The target is a response regulator receiver domain-containing protein from Ohtaekwangia.

Target sequence: MTKKIMVVEDTPDLLQHVTDFLTMEGYDVEPCANGHEAYKRLVYSIPDLIITDLLMPKLDGFALIEKIAQDKMMRNIPIAIFSAKPPHENEARALSLNVKAFIKKPCSLDDLHEVIKSILDK

Starting nanobody, numbered sequentially along its chain: QVQLVESGGGVVQTGDSLMLSCTVSGHTFSDYAVGWFRQTPRKQREFVAAIRWLDGSAIYGNSVKGRFTVSRDNAKNMVYLRMNSLKPEDTAVYFCAVSRLGIMAVDLQDLYNYWGQGTQVTVSS

Every structure and outcome here is a computed prediction, and none has been measured in the laboratory.

Round 1 makes the replacement L108E in the binder, which is predicted to be severely damaging. In the starting design, this CDR3 leucine rests against target K100 and I119, while the glutamate variant cannot be placed reliably on the target. A nearby lysine might seem to invite an acid, but its hydrocarbon stem and the isoleucine probably call for a nonpolar partner. The starting design remains the reference, the design to build on and compare against.

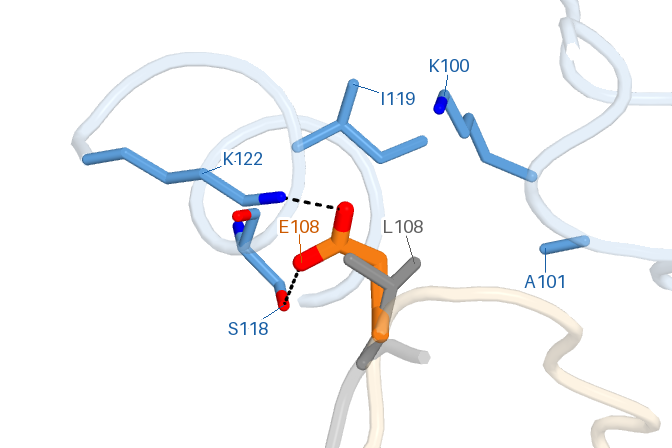
L108E near target K100, S118 and I119, with the old side chain gray, the new one orange and target residues blue. Here and below, any dashes link polar atoms that lie close in one sampled model; only those that persist from model to model count as bonds in the text.

In round 2, A58P is predicted to be advantageous. This CDR2 alanine only grazes target A92, and the proline merely grazes target P87 and A92. Elsewhere, binder Y60 gains contact with target A92 and R93, and binder N62 with target L97, while binder S57 and M104 leave target P87. Proline restricts the backbone, so it may hold the neighboring framework closer to the target. A58P joins the reference.

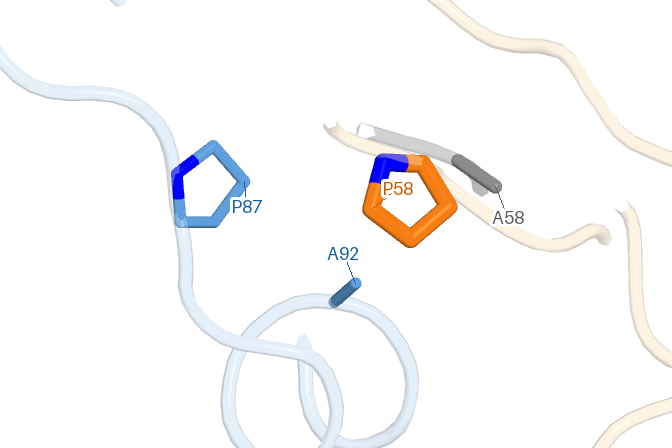
A58P beside target P87 and A92.

Round 3 tries I103Q, predicted to be severely damaging. The binder's I103, in CDR3, lies against the target's own I103 and V115, and with glutamine no dependable binding arrangement emerges. A polar amide probably suits this hydrophobic patch poorly, since it gives up water without finding good hydrogen-bond partners. Isoleucine stays.

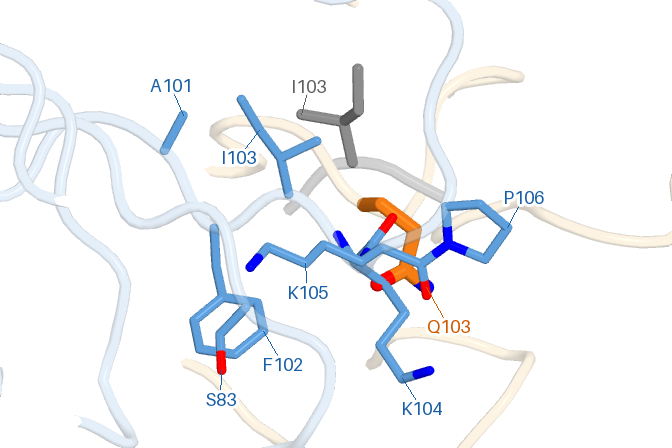
I103Q laid onto the earlier design's pose, near target F102, I103 and K104.

L108F, in round 4, is predicted to be strongly damaging. Where leucine meets target K100 and I119, phenylalanine leaves the binder's placement uncertain. Hydrophobicity alone seems insufficient here, perhaps because a broad, rigid ring cannot fit the same space. The reference is unchanged.

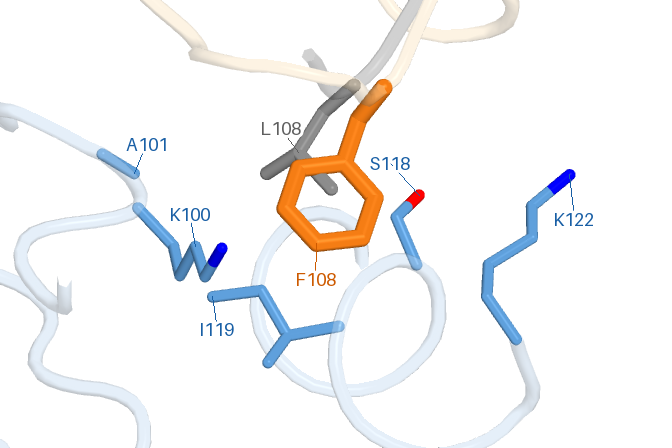
L108F with target K100, S118, I119 and K122.

Round 5 brings I59H, and the replacement is predicted to be severely damaging. In the reference, this CDR2 isoleucine touches target L95, but the histidine variant yields no trustworthy complex. The polar imidazole ring is plausibly a poor substitute for an aliphatic chain beside a leucine, and it is not kept.

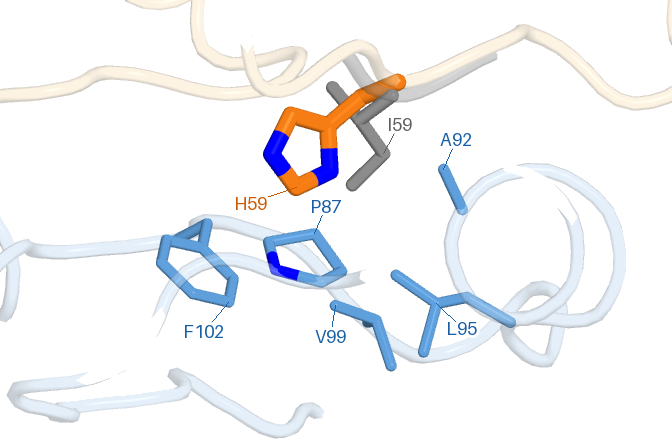
I59H laid onto the earlier design's pose, near target A92, L95 and F102.

In round 6, L108M is predicted to be damaging. Methionine keeps leucine's contacts with target K100 and I119 and adds target S118, while binder P58 and Y60 reach target E89. Touching more of the target does not guarantee a better fit, and the flexible chain may fill this site less snugly than branched leucine. The reference keeps L108.

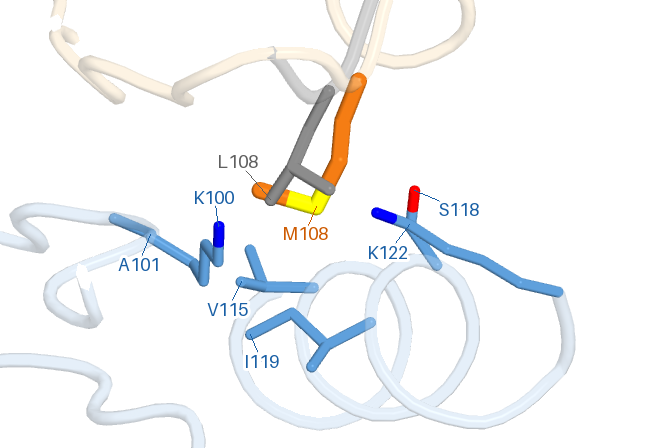
L108M among target K100, V115, S118 and I119.

The round 7 replacement, R52D, is predicted to be damaging. The CDR2 arginine lies against target K104 even though both are positive. Aspartate offers the opposite charge but makes no lasting target contact, probably because it is too short. Binder Y60 and N62 also lose target A92, R93 and L97, although binder V106 gains target L95. The packing that comes with arginine appears to outweigh its repulsion, and R52 stays.

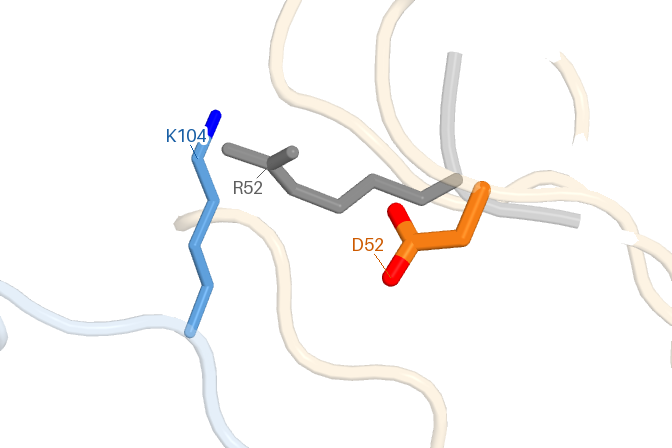
R52D beside target K104.

Round 8 tests I59M, which is predicted to be advantageous. The side chain's contact shifts from target L95 to target A101, on a strand. Binder P58 and Y60 gain target E89, while binder K65 loses target R93. Methionine stays nonpolar, unlike histidine, and its flexibility may let this stretch of CDR2 settle more comfortably. The reference now carries A58P+I59M.

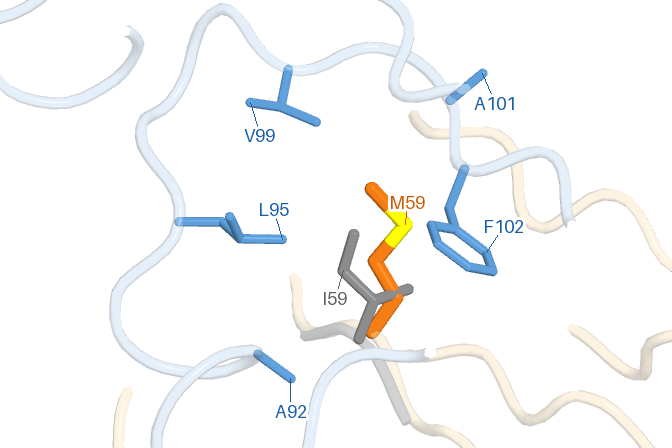
I59M with target L95, V99, A101 and F102.

S99N follows in round 9 and is predicted to be advantageous. Neither serine nor asparagine at this CDR3 position touches the target consistently, so the contacts do not explain the result. An effect on the loop's own shape is one possibility. S99N is carried forward.

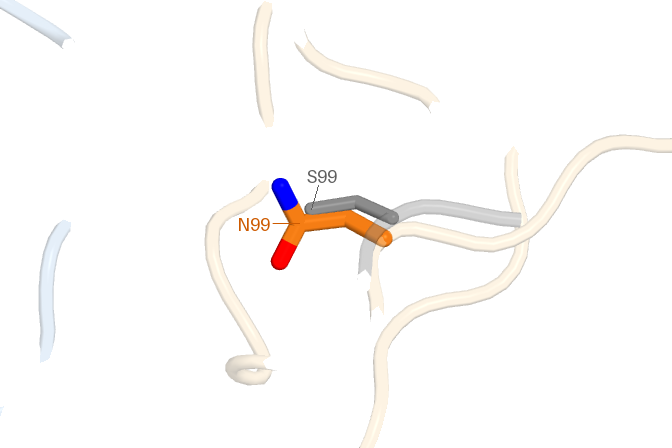
S99N, with no target residue close enough to be drawn.

In round 10, the binder replacement L101A is predicted to be advantageous. The CDR3 leucine presses against target D111, whereas alanine only brushes it. A bulky nonpolar group can keep water away from a carboxylate, so trimming it may relieve an unfavorable contact. The reference becomes A58P+I59M+S99N+L101A.

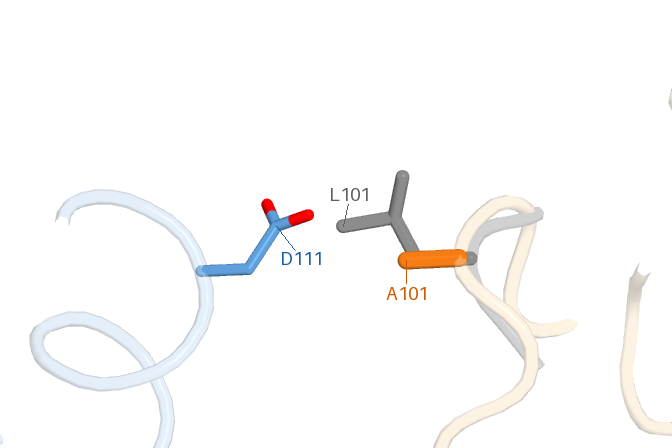
L101A next to target D111.

Round 11 makes S57A, predicted to be tolerated, with essentially no change. The CDR2 serine contacts target P86, and alanine contacts both target P86 and P87. Binder M59 also recovers its contact with target A101, which the current reference lacks. The serine hydroxyl seems dispensable, but with no clear gain the reference keeps it.

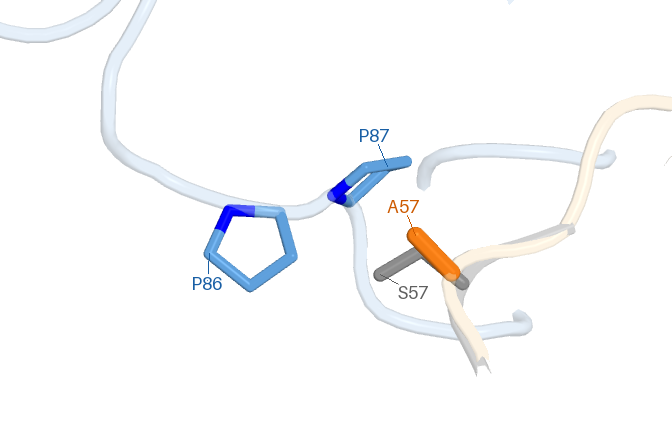
S57A alongside target P86 and P87.

For round 12 the replacement is L108W, predicted to be severely damaging. Tryptophan loses leucine's hold on target K100 and I119 and finds no stable substitute. Binder D110 also loses its hydrogen bond to target S118, though binder M59 gains target A101. As with phenylalanine, the ring is probably too bulky for the site, and leucine is retained.

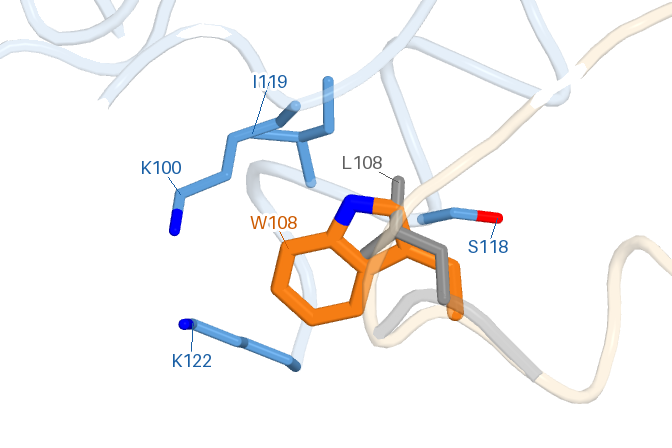
L108W near target K100, S118, I119 and K122.

Round 13 tries L108I, which is predicted to be damaging. Isoleucine keeps target I119 but trades target K100 for S118. Again binder D110 loses its hydrogen bond to target S118 and binder M59 gains target A101. Leucine and isoleucine are isomers that branch at different carbons, which suggests that shape matters here as well as size. The reference stands.

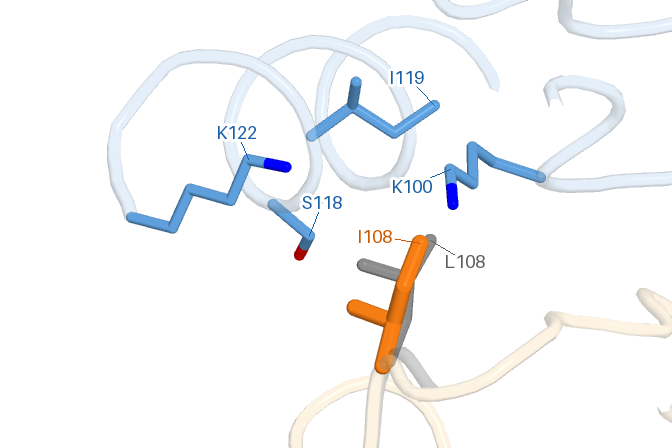
L108I beside target K100, S118, I119 and K122.

D55N, in round 14, is predicted to be damaging. Both side chains lean on target P86 from CDR2. Binder S57 gains a hydrogen bond to the backbone of target P87, but binder R52 comes away from target F102. The negative charge may help position that arginine or offset the nearby target K104, so that a neutral amide serves less well. D55 is kept.

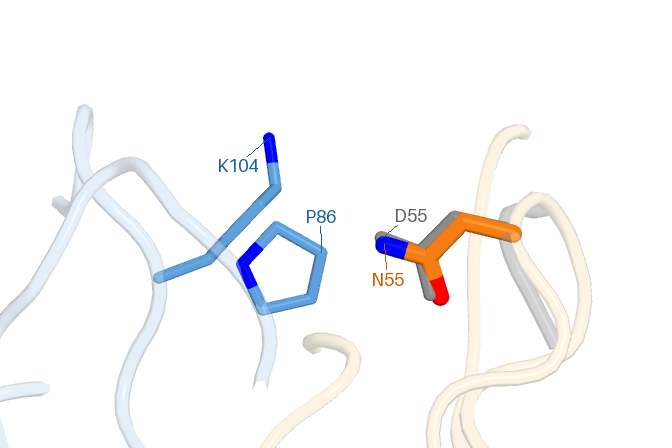
D55N with target P86 and K104.

In round 15, M104V is predicted to be damaging. Either CDR3 residue lies against target F102 and forms a backbone-to-backbone hydrogen bond with it, so the local contacts offer no explanation. Farther off, binder R52 loses target F102, while binder M59 gains target V99 and binder K65 hydrogen-bonds to the backbone of target R93. The shorter valine may support its neighbors less well. The reference retains methionine.

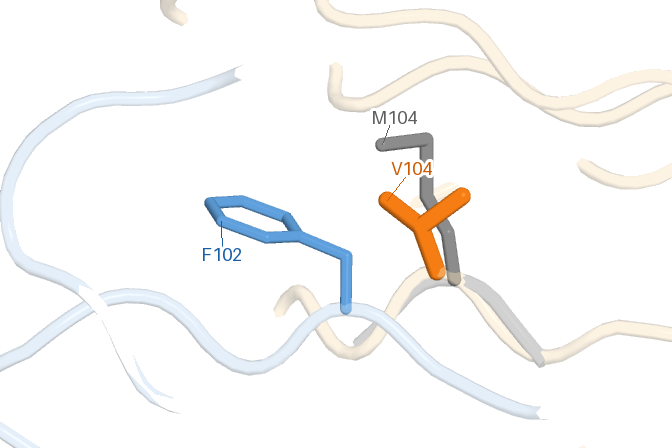
M104V next to target F102.

Round 16 tests P58H, and it is predicted to be damaging. Proline now sits against target E89 and A92, whereas histidine only skims target P87 and E89. Binder Y60 loses both its hydrogen bond and its packing with target E89, and binder D55 exchanges target P86 for a salt bridge to target K104. This fits the idea that proline organizes the surrounding segment, and P58 stays.

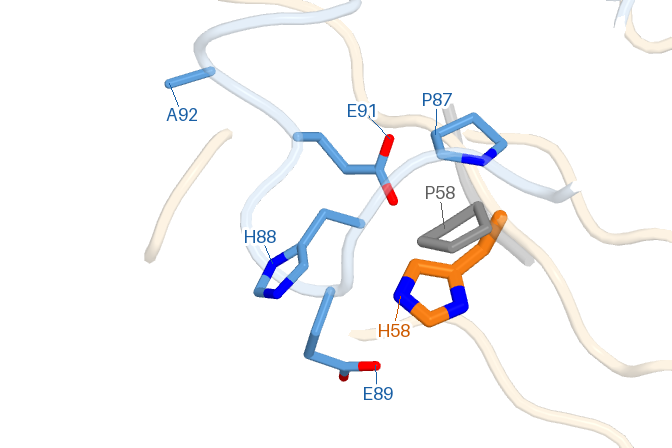
P58H among target P87, E89 and A92.

The best design overall carries A58P+I59M+S99N+L101A. Together these replacements are predicted to be strongly advantageous over the start, and the interface is modelled with confidence.

Final sequence: QVQLVESGGGVVQTGDSLMLSCTVSGHTFSDYAVGWFRQTPRKQREFVAAIRWLDGSPMYGNSVKGRFTVSRDNAKNMVYLRMNSLKPEDTAVYFCAVNRAGIMAVDLQDLYNYWGQGTQVTVSS

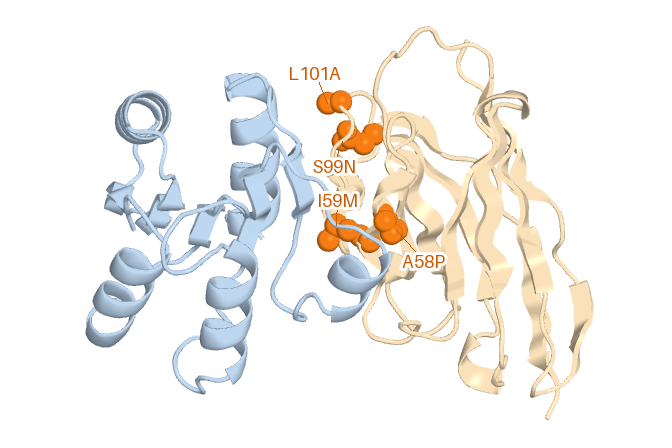
The whole final complex, with the target pale blue, the binder pale orange and the side chains that differ from the start as orange spheres.

The predictions favor a binder whose CDR3 pairs with the target's backbone, through M104 to target F102 and V106 to target K100, with methionine preferred over valine at 104. Around that pairing they favor aliphatic side chains: binder I103 on target I103 and V115, and binder L108 on target K100 and I119. Leucine outperforms every alternative tried at 108. Binder L111 lies along the target helix at E114, V115 and S118, and binder D110 bonds to target S118 and K122, though neither position is varied.

In and around CDR2, the predictions favor proline at 58, methionine at 59 and the original charges at R52 and D55, with binder Y60 against target E89, A92 and R93. Position 57 accepts serine or alanine. In CDR3, they also prefer a small side chain at 101, facing target D111, and asparagine at 99 for reasons the contacts leave open. They weigh most heavily against polar or charged replacements at the nonpolar binder positions 59, 103 and 108, and against aromatic bulk at 108.